The starting design is a 119-residue nanobody directed at a bacterial molybdopterin synthase sulfur carrier subunit. All structures and outcomes described here are computer predictions, and no binding has been measured.

Target sequence: MKIKLRFFGQLRDLTKRDEIELEVQNKTTVGDLIWLVGERFPQLREHLKVVSFAVDNEYATKDSELKDGNEVGLLPPISGGSHG

Starting nanobody sequence: QVQLQESGGGLVQAGGSLRLSCAASGITLKNNILAWYRQTPGKQRERIAIIFLSGRITYVDSVKGRFTISRDDAKNTMYLQMNSLIPEDTAVYYCNLVRFTEYGMEEFWGRGTQVTVSS

Predicted complex (target, then binder):
Amino acid sequence: MKIKLRFFGQLRDLTKRDEIELEVQNKTTVGDLIWLVGERFPQLREHLKVVSFAVDNEYATKDSELKDGNEVGLLPPISGGSHG
Amino acid sequence: QVQLQESGGGLVQAGGSLRLSCAASGITLKNNILAWYRQTPGKQRERIAIIFLSGRITYVDSVKGRFTISRDDAKNTMYLQMNSLIPEDTAVYYCNLVRFTEYGMEEFWGRGTQVTVSS
């Protein structure tokens, strides 16, 4: 099945891409996909320790099973100022 | 505190069998990605078997049909059954666990156990 993987924030800079298409086996979970991303893009491994996952614009867990055509987003933590 | 402890390594004659164990404490093996790696002198560490979150298992070609990865969630222990051993299997074997938090993935390693296969 085919998955669209989108990179946000710093991940976009590190991969030099906004998104890629990946072909994965049936029953692949979000966690398995993230592991595969760390293998394909070794430069991301440290950043993958602190990202959130979204499937079709909703937060997902590592156990969420992917379906053909899903859009998976990798959302690094937001760096920002403090509120007092 | 998370600890992975390998056991079951040792000296074995070619053609023999050996079963490695990896006992986990401070973390459960269930719902995590589990793998065995090995490192021979002068070579990079090689991932030889993995259990994905989906339950899918894959092996590198050099061990397919001879090695079997499994786990016992009740004992919180992962295994590597190694059959038909050859001298090229001589290596330090490491267990590996990848845990996902709400915010990413963490990786844990055992200290390794030596397997020596004599001809």
């Amino acid at each position: 099945m085919k998955i669209k993987l989108r990179f946000f924030g710093q991940l976009r800079d590190l991969t030099k891409r906004d998104e890629i298409e990946l072909e994965v086996q049936n029953k692949t979970t979000v966690g398995d996909l993230i592991w595969l991303v760390g293998e394909r893009f070794p430069q991301l491994r440290e950043h993958l320790k602190v990202v959130s996952f979204a499937v079709d614009n909703e937060y997902a867990t590592k156990d969420s099973e992917l379906k053909d055509g899903n859009e998976v987003g990798l959302l690094p933590p937001i760096s920002g100022g403090s509120h007092g | 505190q998370v600890q992975l402890q390998e056991s079951g390594g040792g000296l074995v004659q070619a053609g023999g069998s050996l079963r490695l164990s990896c006992a986990a404490s401070g973390i459960t093996l269930k719902n995590n990605i589990l793998a065995w790696y090995r490192q021979t002198p002068g070579k990079q560490r090689e991932r030889i078997a993995i259990i994905f979150l989906s339950g899918r298992i894959t092996y590198v070609d050099s061990v397919k049909g001879r090695f079997t990865i499994s786990r016992d969630d009740a004992k919180n222990t992962m295994y590597l059954q190694m059959n038909s051993l050859i001298p090229e299997d001589t290596a330090v074997y490491y267990c590996n666990l990848v845990r996902f938090t709400e915010y990413g993935m963490e990786e844990f390693w055992g200290r390794g156990t030596q397997v020596t296969v004599s001809s």

Residues are numbered sequentially along each chain, not by an antibody scheme. The nanobody sits against a target helix, where its Ile33 (CDR1), Arg47 (framework), Ile50 and Phe52 (CDR2) surround target Trp35. Binder Leu53 and Ser54 hydrogen-bond to target Asp32, and binder Arg56 reaches target Gln25. In CDR3, Phe100 rests on target Gly31, Ile34 and Lys62, while Tyr103 and Met105 form backbone hydrogen bonds with target Val50/Val51 and Leu48, respectively. Each variant mutates the nanobody and is compared with the incumbent, the best design up to that point.

The first variant, Asn31→Gly, removes a CDR1 side chain that only grazes target Lys62. It is a better predicted binder and becomes the incumbent. The backbone of binder Gly31 now hydrogen-bonds to that lysine, probably because the loop can approach or turn more freely without a side chain.

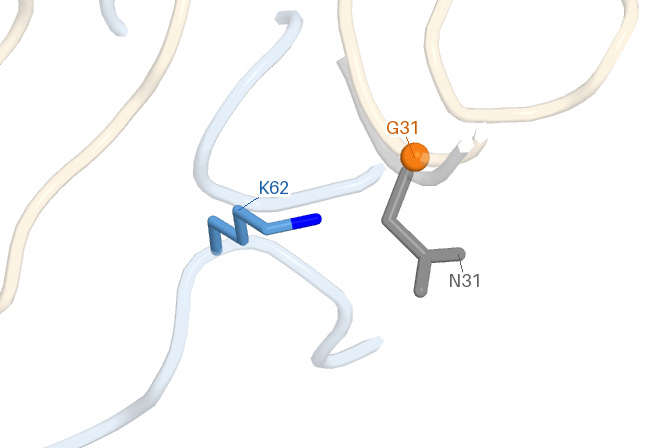
Asn31→Gly beside target Lys62, with the old side chain in gray, the new residue in orange and target residues in blue. In every panel, a dashed line is a polar contact in that particular model; some don't hold up in repeat predictions, and the text doesn't count them.

The next variant combines Gly31→Ile, Leu53→Phe and Arg56→Lys. In the incumbent, binder Gly31 bonds to target Lys62, Leu53 lies against target Thr29, Gly31, Asp32 and Lys62, and Arg56 rests on target Gln25. Predicted affinity decreases sharply, and no reliable binding mode emerges. Extra bulk at positions 31 and 53 may crowd the target, but the mutations cannot be judged separately.

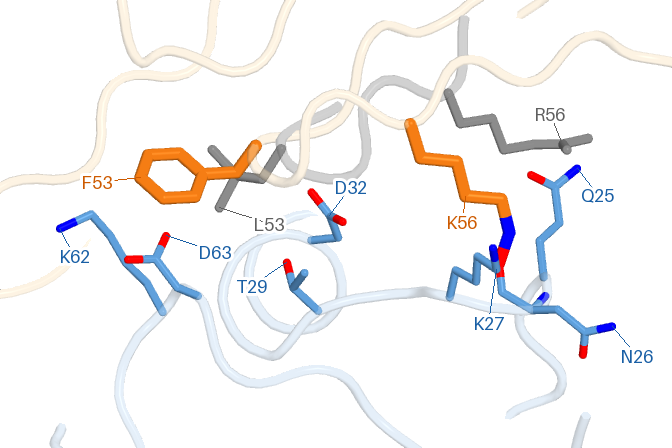
Leu53→Phe and Arg56→Lys near target Gln25, Thr29, Asp32 and Lys62.

Arg56→Gln replaces the charged CDR2 side chain lying on target Gln25 with a shorter, neutral one. The modelled interaction is essentially unchanged, and the incumbent stays. Gln56 keeps the packing and adds a hydrogen bond to Gln25, which suggests that this contact does not need a positive charge.

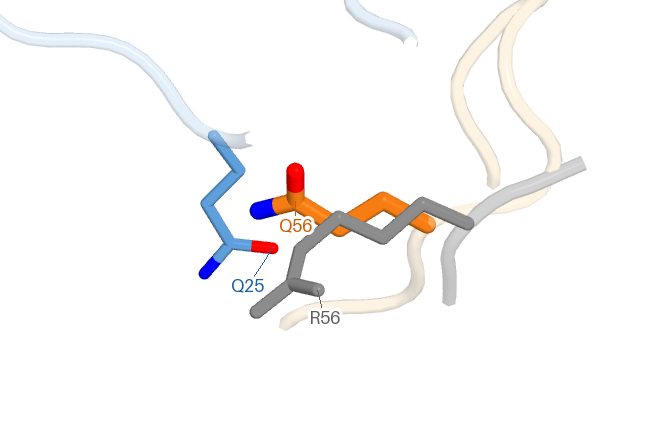
Arg56→Gln next to target Gln25.

Leu53→Arg alters the CDR2 residue that covers target Thr29, Gly31, Asp32 and Lys62 and bonds to Asp32 through its backbone. The modelled interface deteriorates severely, leaving the nanobody's position uncertain. Although target Asp32 and Asp63 offer negative charge nearby, the site seems to prefer a compact hydrocarbon, and Lys62 may repel arginine.

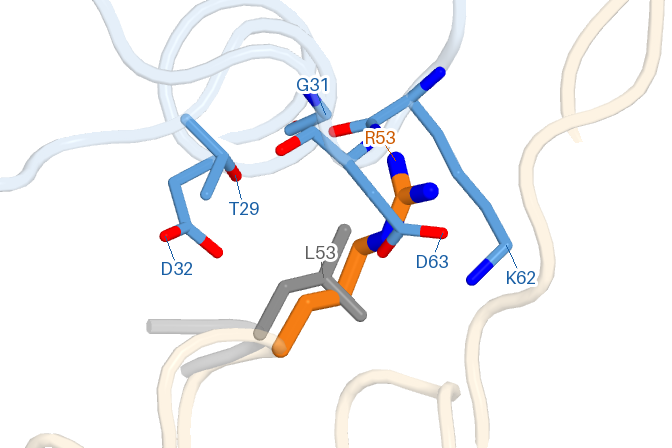
Leu53→Arg, overlaid on the incumbent's pose, with target Thr29, Gly31, Asp32, Lys62 and Asp63.

Ile33→Pro changes one of the binder residues surrounding target Trp35. This is a much poorer predicted binder, with no dependable placement on the target. Proline offers the indole ring less hydrophobic surface and lacks a backbone NH, so it could disturb both the contact and the end of CDR1.

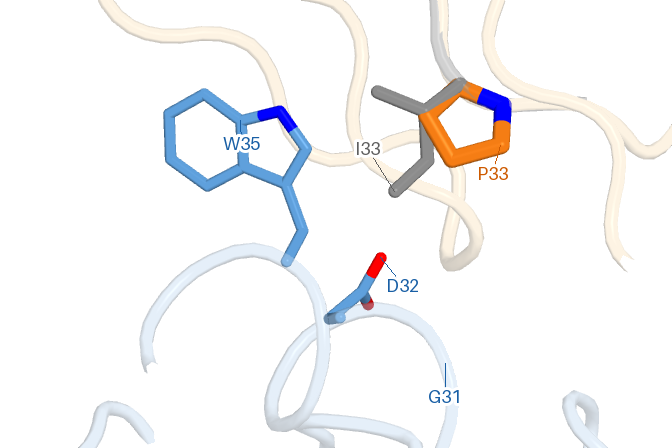
Ile33→Pro, overlaid on the incumbent's pose, with target Gly31, Asp32 and Trp35.

Arg56→Lys, Phe100→Tyr and Tyr103→Leu are introduced together. The original residues respectively touch target Gln25, sit against target Gly31, Ile34 and Lys62, and pair through the backbone with target Val50 and Val51. The modelled interaction gets far weaker, and the docking is unresolved. A hydroxyl at position 100 could be hard to accommodate in a largely nonpolar site, though the other mutations may contribute.

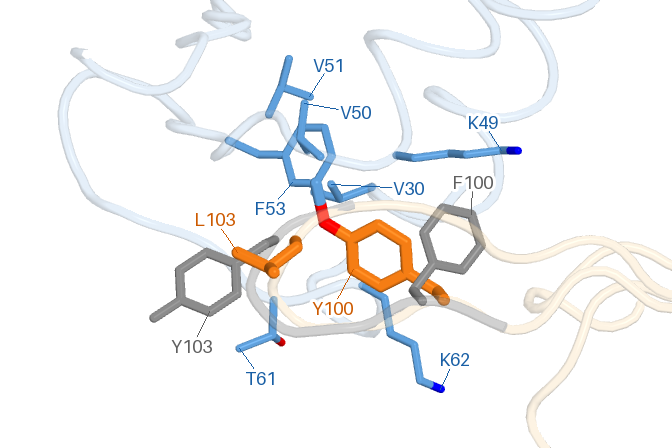
Phe100→Tyr and Tyr103→Leu near target Val50, Val51, Phe53 and Lys62.

Phe52→Glu puts an acid in place of the CDR2 ring that contacts target Asp32 and Trp35. Predicted affinity decreases steeply, and the complex cannot be modelled with confidence. The likely costs are lost aromatic packing on the tryptophan and repulsion from the aspartate.

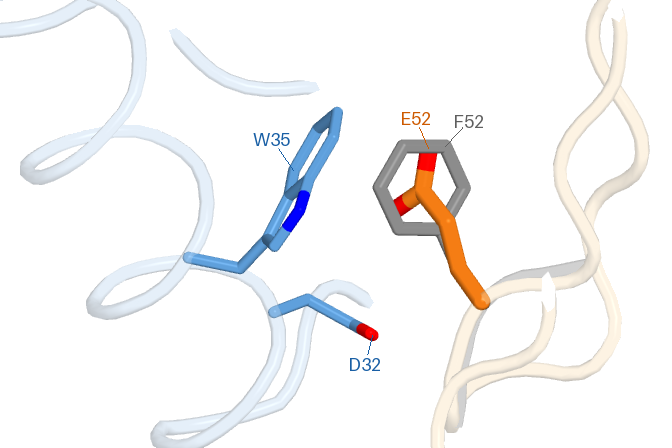
Phe52→Glu facing target Asp32 and Trp35.

Another variant joins Arg56→Gln with Phe100→Val and Glu106→His. Binder Arg56 touches target Gln25, Phe100 covers target Gly31, Ile34 and Lys62, and Glu106 has no stable contact. The modelled interface improves, and all three mutations are carried forward. Val100 keeps the phenylalanine's partners, Gln56 bonds to the backbone of target Asn26, His106 brushes target Lys49, and binder Met105 gains contact with target Trp35. Binder Ser54 loses its side-chain hydrogen bond to target Asp32, and Tyr103 loses its backbone pairing. Since Arg56→Gln alone made little difference, the gain may come from CDR3 settling differently, but no single mutation can be credited.

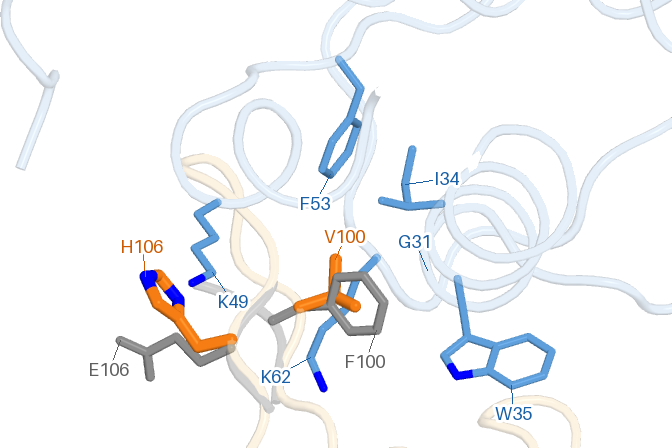
Phe100→Val and Glu106→His with target Gly31, Ile34, Trp35, Lys49 and Lys62.

His106→Phe exchanges the CDR3 ring at the margin of target Lys49 for a nonpolar one. The result is a far poorer predicted binder. Phe106 is just as peripheral, but binder Leu53 loses contact with target Thr29, and binder Met105 with target Trp35. These losses suggest an indirect shift in the fit, and the local contact does not explain so large an effect.

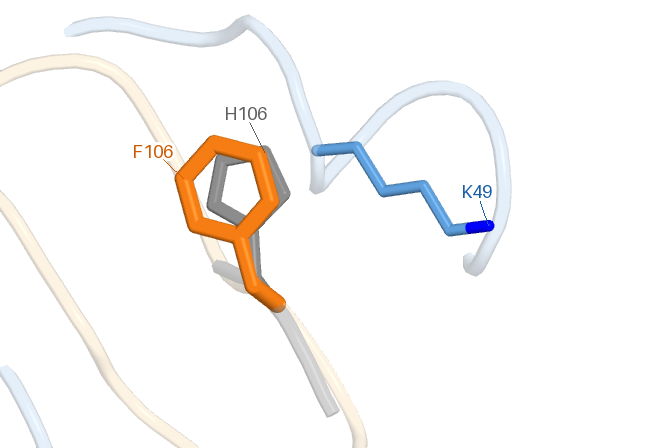
His106→Phe beside target Lys49.

Val98→Tyr enlarges a CDR3 residue that lies against target Trp35 in the incumbent. Predicted affinity increases, and the mutation is kept. Tyr98 also contacts Trp35, while binder Met105 leaves the tryptophan and picks up target Lys49. The broader ring plausibly covers the indole better, although the rearrangement around Met105 may matter too.

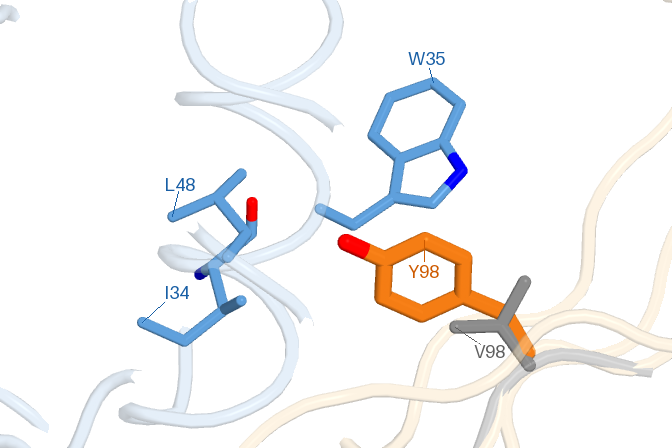
Val98→Tyr with target Ile34, Trp35 and Leu48.

Gln56→Glu, Thr58→Val and Tyr103→Ser make up the next variant. Binder Gln56 touches target Gln25 and bonds to the Asn26 backbone, Thr58 has no lasting contact, and Tyr103 now only skims target Lys49, Val50 and Val51. The modelled interaction gets weaker. Glu56 stays on Gln25 but loses the hydrogen bond, perhaps because a carboxylate cannot donate one. Val58 remains off the target, and Ser103 lightly touches the tyrosine's partners and target Ser52. The loss cannot be assigned to one mutation.

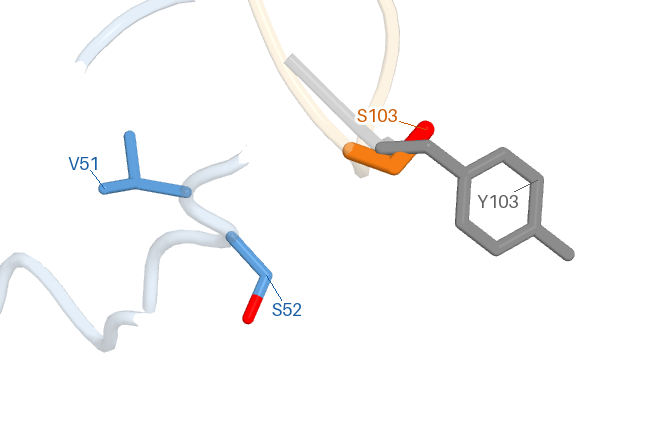
Tyr103→Ser near target Val51 and Ser52.

Tyr103→Leu, now on its own, replaces the ring that loosely borders target Lys49, Val50 and Val51. The modelled interface deteriorates. Leu103 makes the same light contacts, so these do not account for the difference. An aromatic ring here may help to shape CDR3.

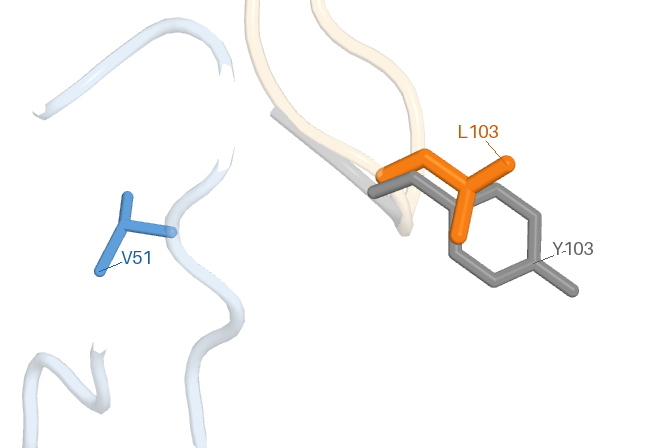
Tyr103→Leu next to target Val51.

Leu29→Val, Tyr98→Ala and Tyr103→Phe change a CDR1 residue with no persistent target contact, the ring on target Trp35 and the ring bordering target Lys49 to Val51. Predicted affinity holds about level, so the incumbent remains. Val29 stays off the target, Phe103 keeps the light contacts, and Ala98 hardly reaches Trp35. Binder Met105 moves from target Leu48 and Lys49 onto Trp35, possibly compensating for the missing tyrosine. Binder Phe52 and His106 gain packing on target Leu36 and Lys49, respectively, while Val100 loses target Ile34.

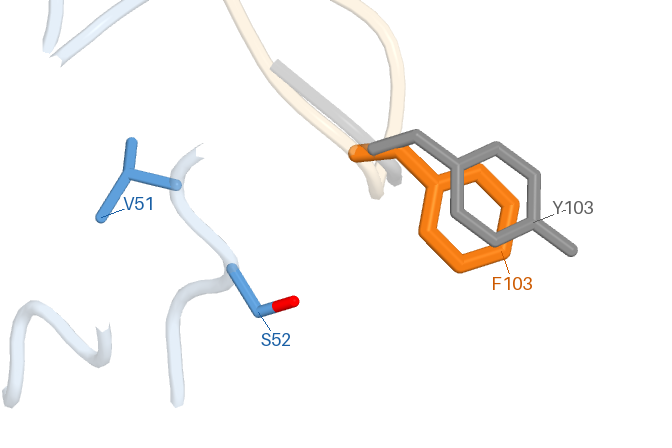
Tyr103→Phe near target Val51 and Ser52.

Val100→Gly, Tyr103→Asn and Gly104→Pro all fall in CDR3. Val100 sits on target Gly31, Ile34 and Lys62, Tyr103 skirts target Lys49 to Val51, and Gly104 shares a backbone hydrogen bond with target Val51. The modelled interaction becomes much weaker, without a trustworthy pose. Glycine removes a hydrophobic side chain, asparagine removes a ring, and proline restricts the backbone and cannot donate a hydrogen bond; any of these could be responsible.

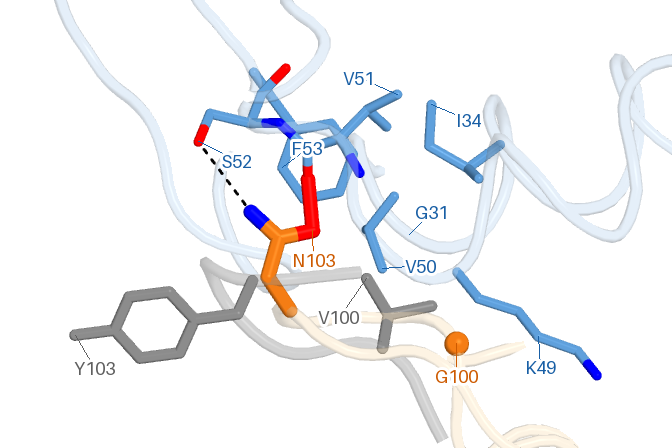
Val100→Gly and Tyr103→Asn with target Gly31, Ile34 and Lys49 through Phe53.

Gly31→Leu adds a side chain where the binder's backbone bonds to target Lys62. Predicted affinity decreases greatly. Leu31 loses the bond and only grazes the lysine, as the original asparagine did. This supports the inference that the loop fits best with no side chain here.

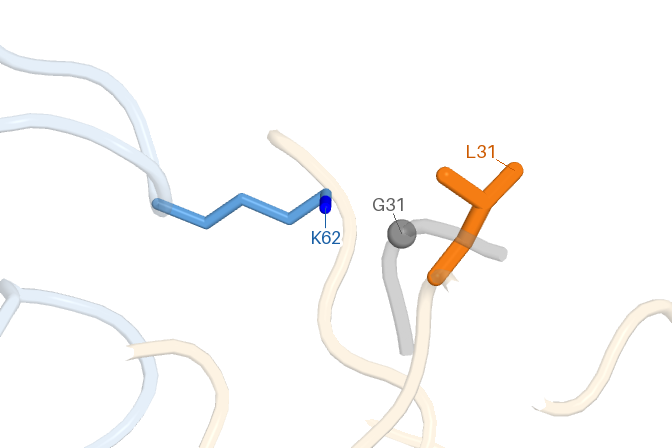
Gly31→Leu beside target Lys62.

Asn32→Tyr enlarges the neighboring CDR1 residue, which has only slight contact with target Lys62. The variant is a much poorer predicted binder and lacks a well-defined position on the target. So slight a contact explains little; the ring may crowd the interface, or asparagine may support the loop's conformation.

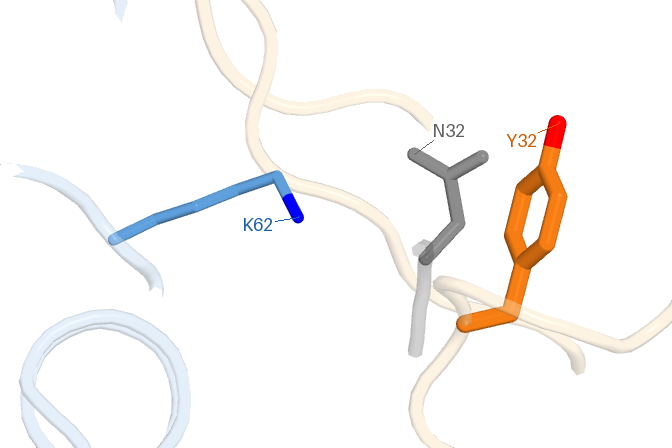
Asn32→Tyr beside target Lys62.

Val100→Asn places an amide of similar size where valine meets target Gly31, Ile34 and Lys62. The modelled interface deteriorates drastically, and no convincing pose is found. Since both phenylalanine and valine are accommodated here, polarity is the likely problem: the amide would shed water with few hydrogen-bond partners in return.

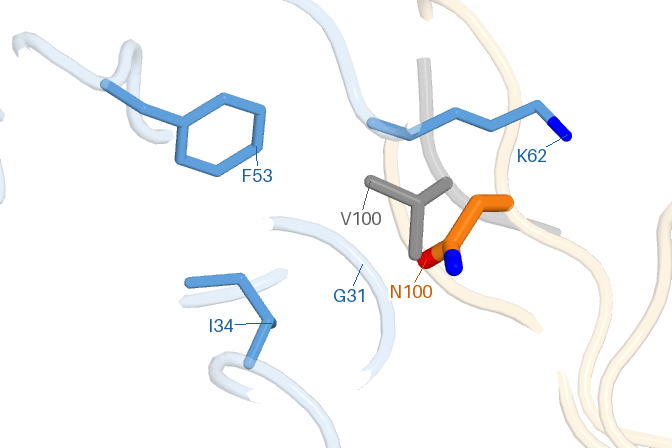
Val100→Asn with target Gly31, Ile34, Phe53 and Lys62.

Tyr98→Ala and Tyr103→Phe are next combined with Arg99→Gln. The tyrosines contact target Trp35 and the edge of target Lys49 to Val51, while Arg99 has no regular partner on the target. The modelled interaction is about as strong as before, and the incumbent is retained. Gln99 stays off the target, Phe103 remains peripheral, and Ala98 nearly loses Trp35. Again binder Met105 leaves target Lys49 for Trp35, Phe52 and His106 gain target Leu36 and Lys49, and Val100 loses target Ile34. Tyr98 thus appears replaceable in these combinations, perhaps because methionine covers the tryptophan instead.

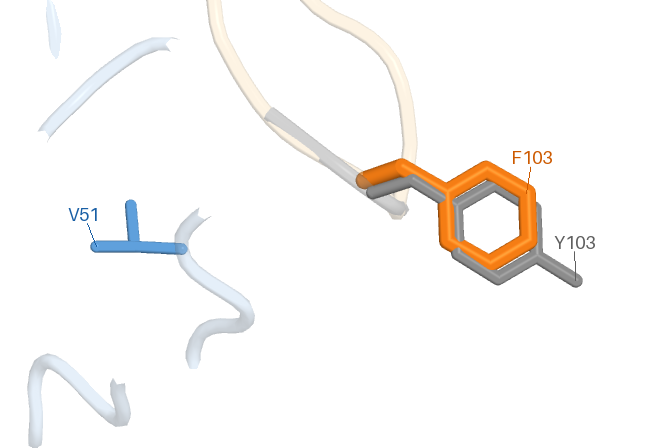
Tyr103→Phe next to target Val51.

Leu53→Gln makes a polar residue of the leucine lying on target Thr29, Gly31, Asp32 and Lys62. Predicted affinity decreases by a wide margin. Gln53 keeps the contacts with target Gly31 and Asp32 and adds hydrogen bonds to Thr29, Asp63 and the Lys62 backbone, while binder Ser54 regains its side-chain bond to Asp32. These bonds apparently do not repay the cost of burying an amide and losing leucine's packing on Thr29 and Lys62.

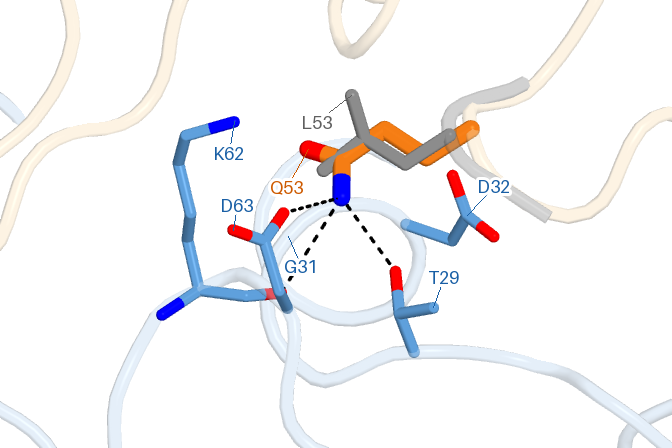
Leu53→Gln with target Thr29, Gly31, Asp32, Lys62 and Asp63.

The best design overall carries Asn31→Gly, Arg56→Gln, Val98→Tyr, Phe100→Val and Glu106→His. It is a far better predicted binder than the starting nanobody, and its interface is modelled with confidence.

Final nanobody sequence: QVQLQESGGGLVQAGGSLRLSCAASGITLKGNILAWYRQTPGKQRERIAIIFLSGQITYVDSVKGRFTISRDDAKNTMYLQMNSLIPEDTAVYYCNLYRVTEYGMHEFWGRGTQVTVSS

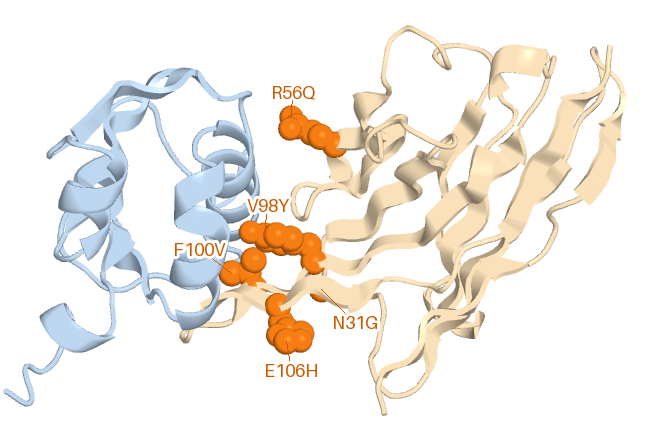
The final complex, with the target in pale blue, the binder in pale orange and side chains that differ from the start as orange spheres.

The predictions favor a binder that encloses target Trp35 with hydrophobic and aromatic side chains: Ile33, Ile50, Phe52 and Tyr98, for which Met105 may be able to stand in. Binder Arg47 flanks this cluster and forms a salt bridge with target Glu39. Around target Gly31 and Lys62, the models prefer nonpolar residues of modest size, leucine at binder position 53 and valine at 100, with glycine at 31 allowing a backbone bond to the lysine. Further backbone hydrogen bonds tie binder Leu53 and Ser54 to target Asp32, Gly104 to target Val51, and Met105 to target Leu48.

At the rim, the predictions accept glutamine or arginine at binder position 56, and favor an aromatic residue at 103 and histidine over phenylalanine at 106. They disfavor bulk at binder positions 31 and 32, proline at 33, an acid at 52, and polar side chains at 53 or 100, even the glutamine at 53 that adds hydrogen bonds.